An asparagine on a helix of the target, a bacterial DUF3892 domain-containing protein, lies against a tyrosine and a tryptophan of the starting nanobody. Nothing here is measured at the bench: the structures are predicted, and each outcome is a computed judgement of the interface.

Target sequence: MITARIRCINKTDRSSAWERIRSVGGVNPDGKNWKLTLNDAIVGIENKTYAFYVERPAGDRVNVVLAKSAYGNKYLKTTSDGDQPNNLLSLPECP

Starting nanobody: QVQLQESGGGLVQPGGSLRLSCAASGFTFSDYHMYWVRQAPGEGREWVSVISPGSDSTYYADSVKGRFTIARDNVKNTLYLLMDSLKSDDTAVYYCAAFKARLPSSSPRFHWGQGTQVTVSS

Co-folded model of the target and the binder:
């Protein structure tokens, strides 16, 4: 299983927080940027290829997990989030 | 060119066993995560199992835990799935898939085989 830090997101225009993330991204150890669509990130977590985390302003890590909305739609949040993915939504836009 | 060829499927009675193989060529097999994925008629794909490049970690879907075993031989470039205690719900086309063991990058992301049919019926 490959561990990677999410450093950025790209947002949709949707108002629902679980629909607001279009893609997630970061920087590889070789300095190269990466970006995955939300669906590709979800698949990577489901098939155990990736484990993602974010680093909060205090410097601590929180794991990214799959969640389901009340309508059964899959989305990403962190273990420290309530029902909305606030730690992810606070990240800057990916380039 | 990358090739993945599954074999070992067939018809088996409930409670029976099968061993699937996936022969790989055209890439450095030992650098890749290898997967078994199945698709029953009219259904989406289900990720059955994955094995790391060095075989140091494995994962199984809850539906197959304790019954299926994934293995790889990096000398023969071959992936295996040992299926025990087969049930009718295991009936599907089984595909092997390969993904290079590194951080996320652009496509192509997975290489896919053509599939082998497993049918479990009495």
């Amino acid at each position: 299983m490959i561990t990677a830090r999410i450093r950025c997101i790209n947002k949709t225009d949707r108002s629902s927080a679980w629909e607001r993330i279009r893609s997630v991204g970061g920087v590889n150890p070789d300095g190269k940027n990466w970006k995955l669509t939300l669906n590709d990130a979800i698949v990577g977590i489901e098939n155990k290829t990736y484990a993602f985390y974010v680093e909060r302003p205090a410097g601590d890590r929180v794991n990214v997990v799959l969640a389901k909305s009340a309508y059964g739609n899959k989305y990403l949040k962190t273990t420290s989030d309530g029902d909305q993915p606030n730690n992810l939504l606070s990240l800057p836009e990916c380039p | 060119q990358v090739q993945l060829q599954e074999s070992g499927g067939g018809l088996v009675q409930p409670g029976g066993s099968l061993r699937l193989s996936c022969a790989a060529s055209g890439f450095t097999f030992s650098d890749y995560h290898m997967y078994w994925v199945r698709q029953a008629p009219g259904e989406g794909r289900e990720w059955v199992s994955v094995i790391s490049p060095g075989s140091d970690s494995t994962y199984y879907a809850d539906s197959v835990k304790g019954r299926f075993t994934i293995a790889r031989d990096n000398v023969k470039n071959t992936l295996y799935l040992l299926m025990d205690s087969l049930k009718s719900d295991d009936t599907a086309v089984y595909y092997c898939a390969a993904f290079k063991a590194r951080l996320p990058s652009s496509s192509p992301r997975f290489h896919w085989g053509q599939g082998t049919q497993v049918t479990v019926s009495s």

Numbering runs sequentially along each chain, not by an antibody scheme. That asparagine is Asn47, and its nanobody partners are Tyr35, which also hydrogen-bonds to target Thr49, and Trp47, which also covers target Val43. Each mutant is built on and compared with the reference, the best design so far.

## Mutant 1: L103Y and P104F

L103Y with P104F ranks lower than the start. In the nanobody's CDR3, Leu103 rests on target Asn28 and Pro29, while Pro104 fits against target Ala4, Trp34 and Tyr50. The mutant cannot be placed reliably, perhaps because the aromatic rings are too bulky or the loop needs proline's rigidity.

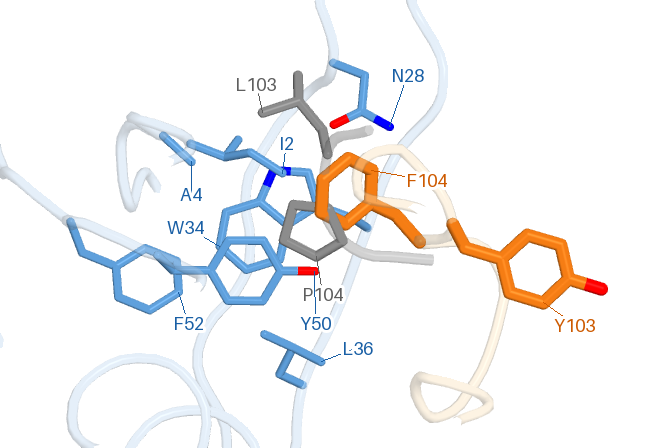
P104F and L103Y are laid onto the reference pose near target Asn28, Trp34 and Tyr50, with old side chains gray, new ones orange and target residues blue. Only one of the repeated predictions is pictured each time, with dashes for its possible hydrogen bonds; a bond that most other predictions lack is treated as absent in the text.

## Mutant 2: R102Y and R109H

The CDR3 pair R102Y and R109H ranks far lower. Arg102 only grazes target Ile2 and Tyr50, and Arg109 has no consistent partner on the target, yet the mutant has no dependable binding geometry. The contacts do not explain this loss.

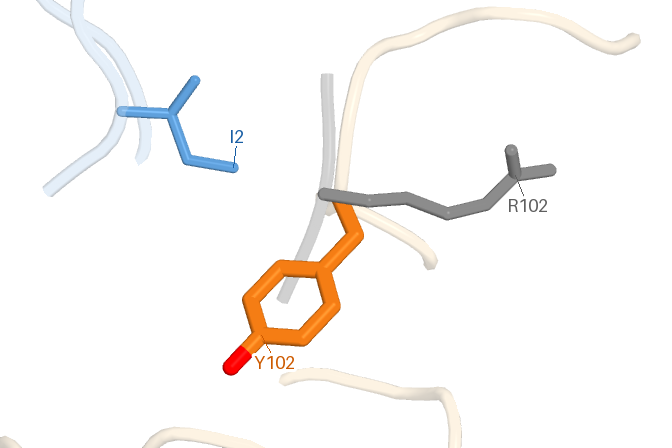
R102Y is shown beside target Ile2.

## Mutant 3: S52N and L103T

With S52N and L103T, the nanobody ranks higher and becomes the reference. In CDR2, Ser52 makes no lasting contact, whereas the longer Asn52 hydrogen-bonds to the backbone of target Met1. Thr103 gives up leucine's contact with target Pro29 but stays against Asn28 and hydrogen-bonds to it. Either polar gain could account for the rise.

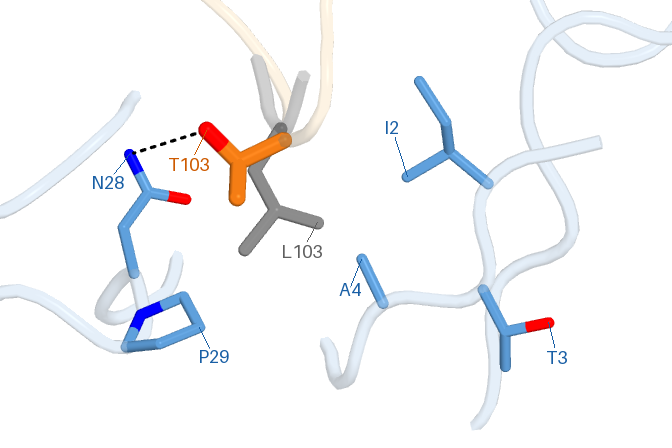
L103T is shown with target Asn28 and Pro29.

## Mutant 4: Y59R and S105P

Y59R plus S105P ranks far lower. Tyr59 in CDR2 lies against target Met1 and Lys48, while Ser105 in CDR3 just brushes target Lys35, Leu36 and Tyr50. The mutant's placement is uncertain, but arginine could be repelled by Lys48, and proline could distort the loop.

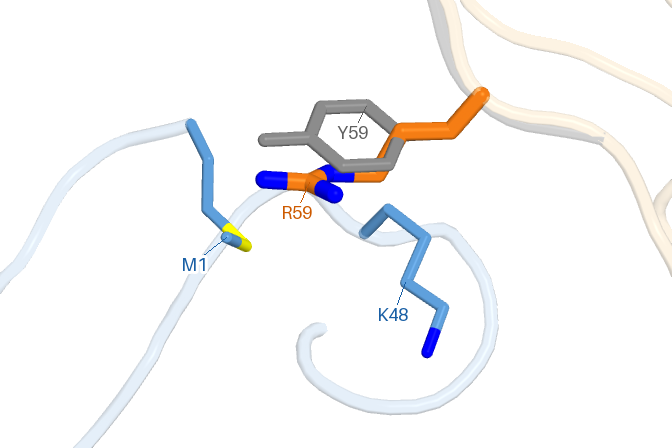
Y59R is overlaid on the reference pose beside target Met1 and Lys48.

## Mutant 5: N52Q and F110Y

N52Q and F110Y together rank far higher, and both carry forward. Gln52, a carbon longer than asparagine, hydrogen-bonds to the target backbone at Lys48 as well as Met1. In CDR3, Phe110 hardly reaches target Asn47, but Tyr110, with its added hydroxyl, hydrogen-bonds to it and leans on Val43. These gains apparently outweigh the lost contact between nanobody His33 and target Ile2.

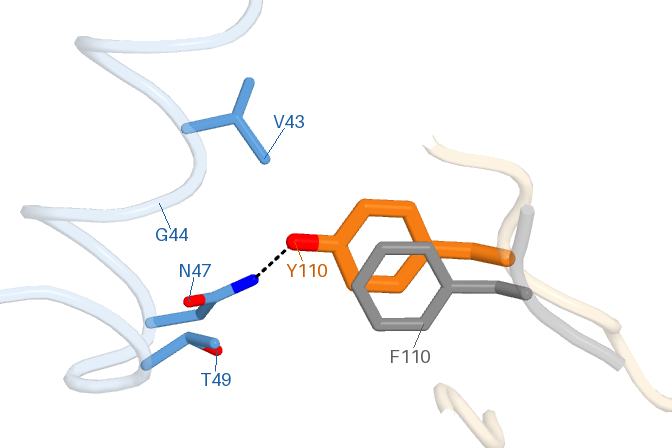
F110Y appears with target Val43 and Asn47.

## Mutant 6: Y59V and F99Q

The mutant carrying Y59V and F99Q ranks far lower. It removes the ring of Tyr59 from target Met1 and Lys48, and that of Phe99, in CDR3, from target Thr49. No convincing complex emerges, plausibly because short valine and polar glutamine cannot replace those broad surfaces.

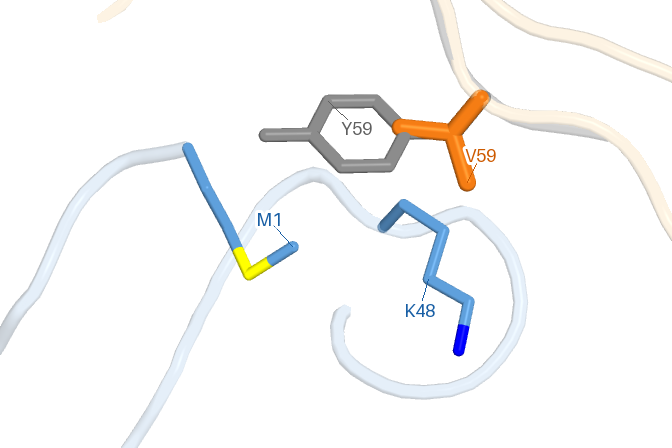
Y59V is superimposed on the reference pose near target Met1 and Lys48.

## Mutant 7: S106D and Y110H

S106D with Y110H ranks far below the reference. There, Ser106 in CDR3 hydrogen-bonds to the backbone of target Lys35, and Tyr110 engages target Val43 and Asn47. The mutant's geometry is unresolved. Aspartate may sit badly near target Asp40, and histidine may fall short of tyrosine's reach.

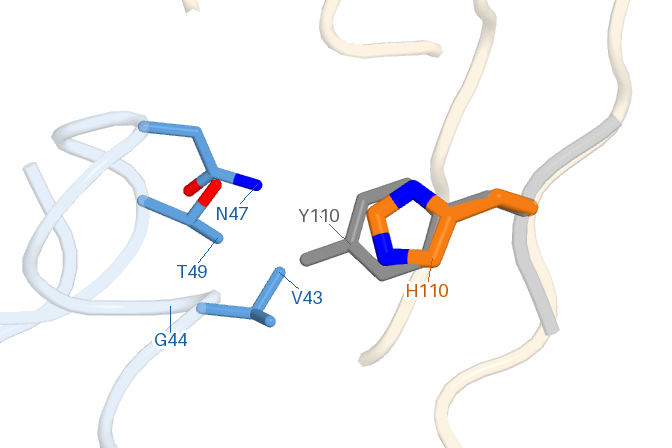
Y110H is laid onto the reference pose by target Val43 and Asn47.

## Mutant 8: Y59W and F99N

Combining Y59W with F99N gives a far lower rank. Trp59 keeps tyrosine's contact with target Lys48 but loses Met1, and Asn99 scarcely meets target Thr49, which phenylalanine covers. Nanobody Thr103 also loses its hydrogen bond to target Asn28. Poorer packing at either substituted position is a likely cause.

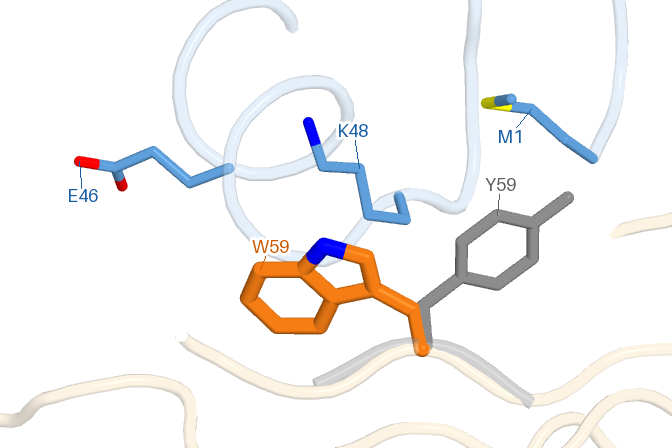
Y59W is drawn with target Met1, Glu46 and Lys48.

## Mutant 9: Y35A and S106R

Y35A and S106R rank far lower as a pair, with no reliable docking. Alanine strips CDR1 of the ring against target Asn47 and the hydroxyl bonded to Thr49. Arginine may also be too large for the spot where Ser106 meets the backbone of target Lys35.

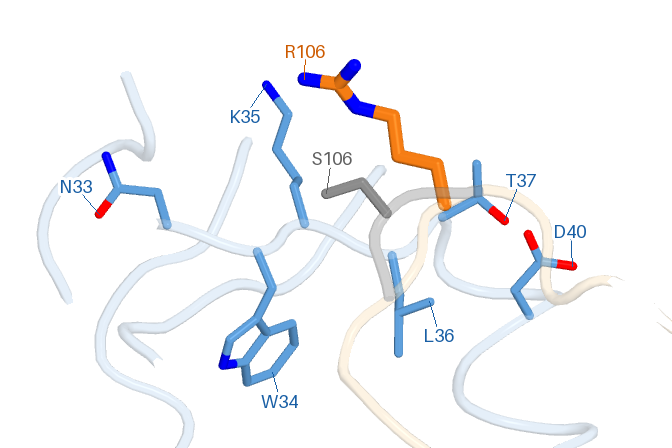
S106R is overlaid on the reference pose near target Trp34, Lys35 and Asp40.

## Mutant 10: Q52W and R102M

With Q52W and R102M, the design ranks lower. Trp52 lies against target Met1 but lacks glutamine's hydrogen bonds to the Met1 and Lys48 backbone. Position 102 stays peripheral, with methionine skimming target Ile2 and Tyr50. Packing alone seems a poor exchange for those bonds.

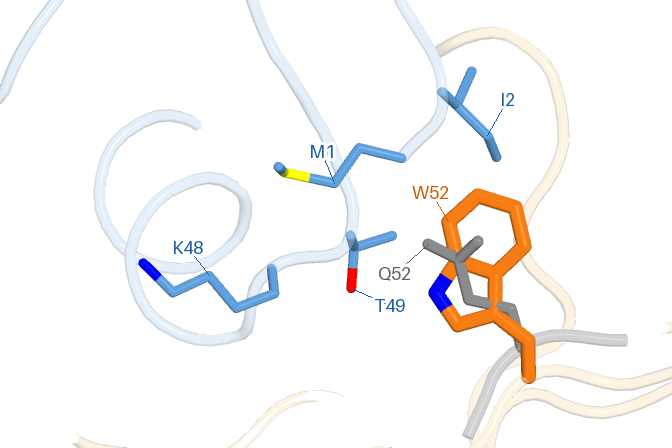
Q52W is shown among target Met1, Ile2, Lys48 and Thr49.

## Mutant 11: Y59F and Y110P

Y59F plus Y110P ranks far lower and yields no trustworthy complex. Phenylalanine retains the ring that meets target Met1 and Lys48, whereas proline has neither Tyr110's ring for target Val43 nor its hydroxyl for Asn47. Proline looks the harsher substitution, though the effects cannot be separated.

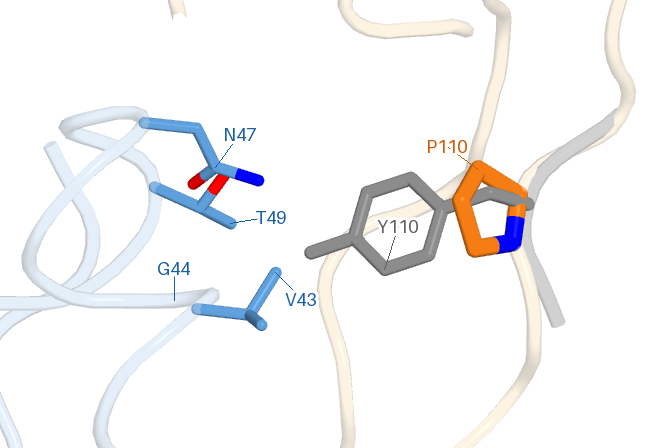
Y110P is superimposed on the reference pose beside target Val43 and Asn47.

## Mutant 12: F99R and P108A

F99R with P108A falls far lower in rank. Arg99 trades phenylalanine's contact with target Thr49 for packing and a hydrogen bond at Tyr50. Ala108 loses proline's hold on target Leu36 and Asp40. Nanobody Pro104 picks up Leu36, but Ser106 loses its bond to target Lys35, suggesting that CDR3 settles less favorably.

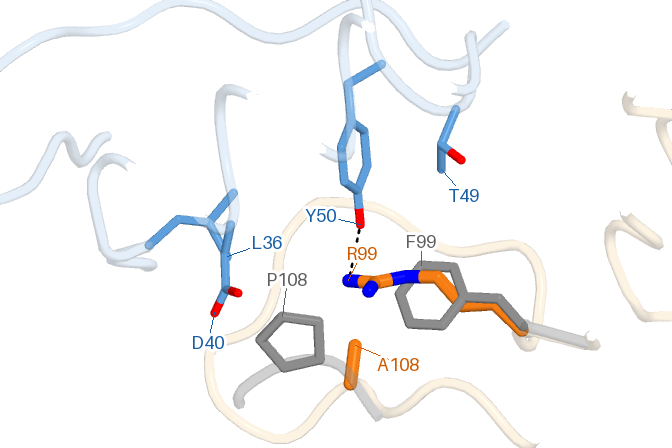
F99R and P108A appear with target Leu36, Asp40, Thr49 and Tyr50.

## Mutant 13: Q52S and K100P

The pairing of Q52S and K100P ranks lower. Serine seems too short for glutamine's bonds to the target backbone at Met1 and Lys48. Nanobody Tyr59 also slips off Met1, although Phe99 gains target Tyr50. Neither lysine nor proline at 100 engages the target, so any effect there is probably indirect.

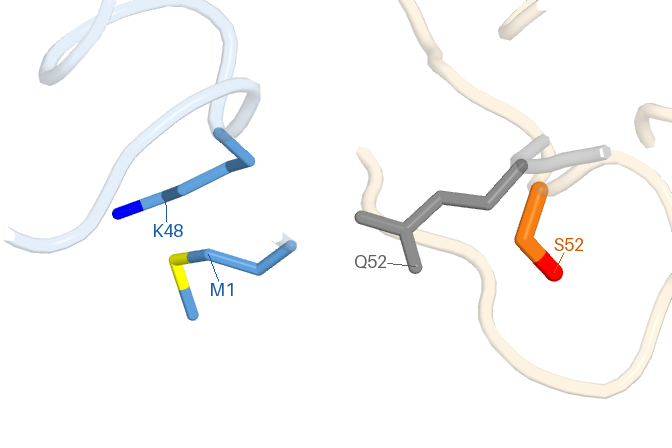
Q52S is drawn beside target Met1 and Lys48.

## Mutant 14: Q52H and R102K

Q52H with R102K ranks higher, making this the new reference. His52 keeps the hydrogen bonds to the target's Met1 and Lys48 backbone and adds packing against Met1, while nanobody His33 regains target Ile2. Lys102, like arginine, only grazes Ile2, so histidine's compact polar ring is the likelier source of the gain.

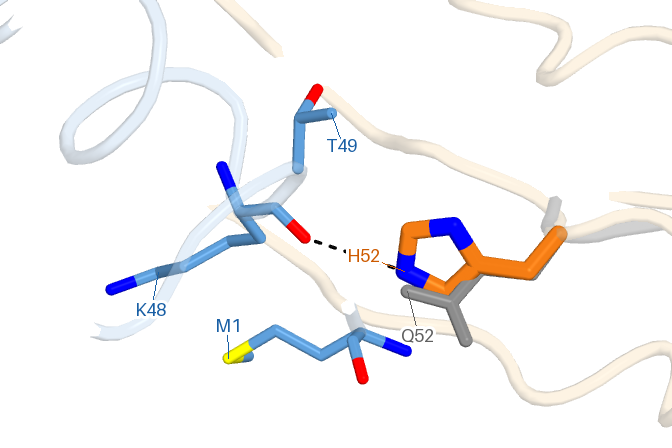
Q52H is shown with target Met1, Lys48 and Thr49.

## Mutant 15: H52Q and P108L

H52Q and P108L together rank far lower. Gln52 retains only the backbone bond to target Met1, and nanobody His33 leaves target Ile2. Leu108 keeps proline's contacts with target Leu36 and Asp40 and even adds Tyr50. Since glutamine serves well in mutant 5, the large drop may reflect losing proline's constraint on the loop.

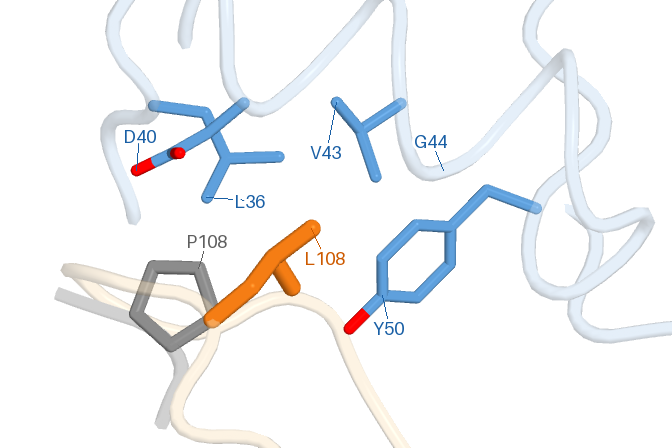
P108L appears with target Leu36, Asp40 and Tyr50.

## Mutant 16: Y59F and Y110N

With Y59F and Y110N, the nanobody ranks far lower and cannot be docked with confidence. Asparagine can hydrogen-bond but probably cannot span target Val43 and Asn47 as Tyr110 does. Removing the Tyr59 hydroxyl near target Met1 and Lys48 may also contribute.

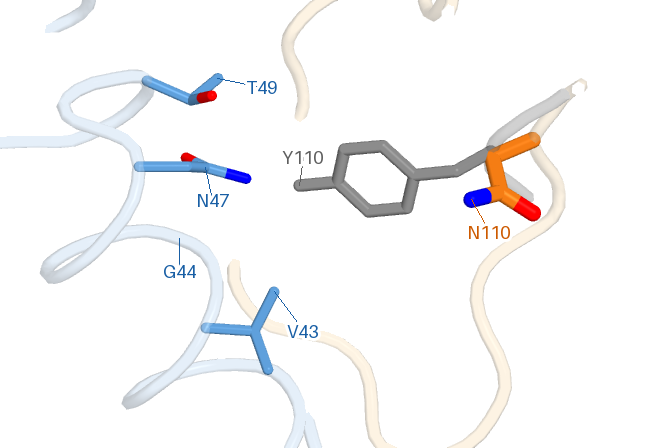
Y110N is laid onto the reference pose near target Val43 and Asn47.

## Mutant 17: S57G and Y110F

S57G plus Y110F ranks lower. Glycine gives up only a faint CDR2 contact with target Met1, but Phe110 loses target Val43 and Asn47. Nanobody Trp47 also leaves Val43, and Pro108 leaves target Leu36 and Asp40. New contacts from nanobody Trp47, Asp56 and Pro104, to target Lys48, Met1 and Ile2 respectively, do not appear to compensate. The Tyr110 hydroxyl may help seat CDR3 against the helix.

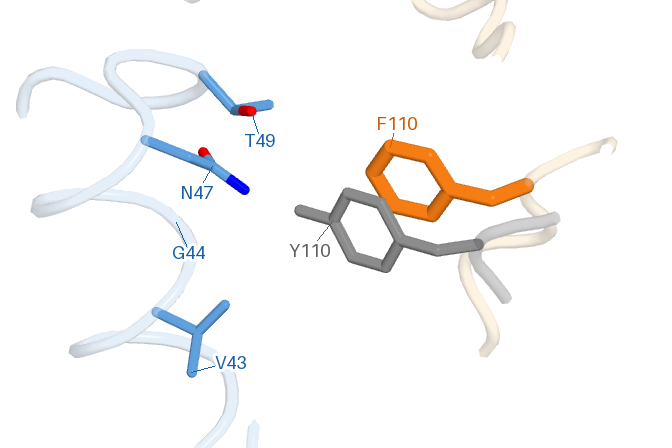
Y110F is drawn with target Val43 and Asn47.

## Mutant 18: Y35A and Y59V

The mutant with Y35A and Y59V ranks far lower. Small side chains replace the tyrosines that meet target Asn47 and Thr49, and target Met1 and Lys48. No clear binding arrangement remains, consistent with a need for aromatic surface at one or both positions.

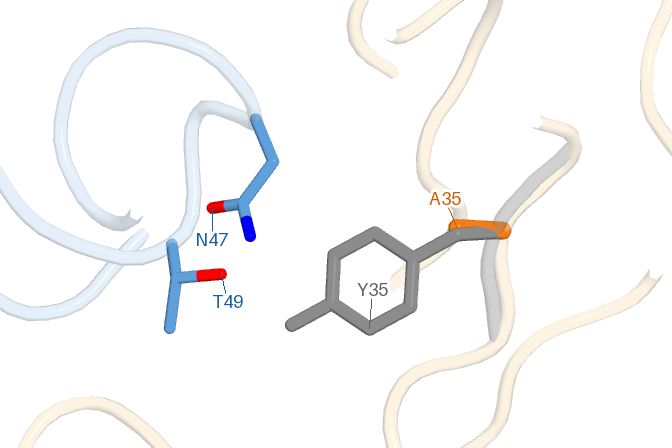
Y35A is overlaid on the reference pose by target Asn47 and Thr49.

## Mutant 19: S57F and Y110W

S57F with Y110W ranks far below the reference. Phe57 covers target Met1 and Lys48 as serine does not, but nanobody Tyr59 loses Met1. Trp110 keeps only a glancing contact with target Asn47, and nanobody Pro108 comes off target Leu36 and Asp40. The larger ring may fit poorly against the helix.

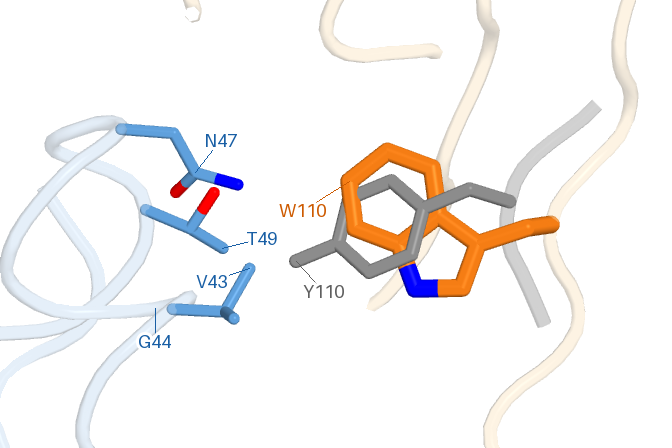
Y110W is shown beside target Val43 and Asn47.

## The resulting design

Mutant 14 is the best overall. It carries S52H, R102K, L103T and F110Y, ranks far higher than the start, and has a confidently predicted interface.

Final sequence: QVQLQESGGGLVQPGGSLRLSCAASGFTFSDYHMYWVRQAPGEGREWVSVIHPGSDSTYYADSVKGRFTIARDNVKNTLYLLMDSLKSDDTAVYYCAAFKAKTPSSSPRYHWGQGTQVTVSS

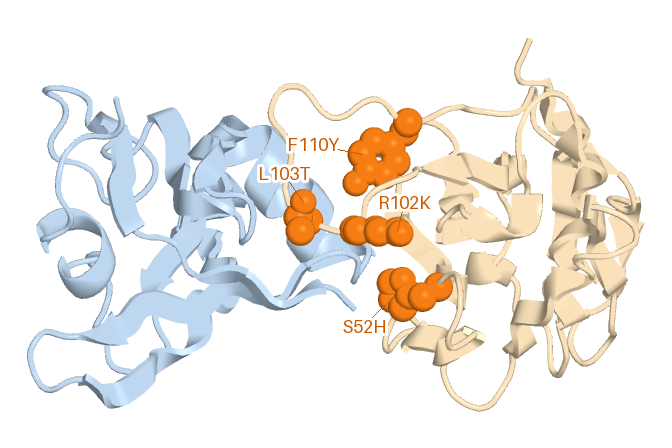
The whole final complex shows the target in pale blue and the nanobody in pale orange, with side chains that differ from the start as orange spheres.

## What this target wants

The predictions favor side chains that both pack and hydrogen-bond: histidine at nanobody position 52 for the target backbone at Met1 and Lys48, and tyrosine at 110 for target Val43 and Asn47. Around these they favor keeping the nanobody's aromatic face, with His33 on target Ile2, Tyr35 and Trp47 around target Asn47, Tyr59 on target Met1 and Lys48, and Phe99 on target Thr49.

In the middle of CDR3, compact residues fare best. Thr103 meets target Asn28, Pro104 fits against target Ala4, Trp34 and Tyr50, Ser106 bonds to the backbone of target Lys35, and Pro108 rests on target Leu36 and Asp40.

The modelled rankings argue against replacing those prolines, exchanging Tyr35, Tyr59, Phe99 or Tyr110, putting a charge at 106, or giving up the backbone hydrogen bonds at 52. Because every mutant changes two residues, each single-position preference remains an inference.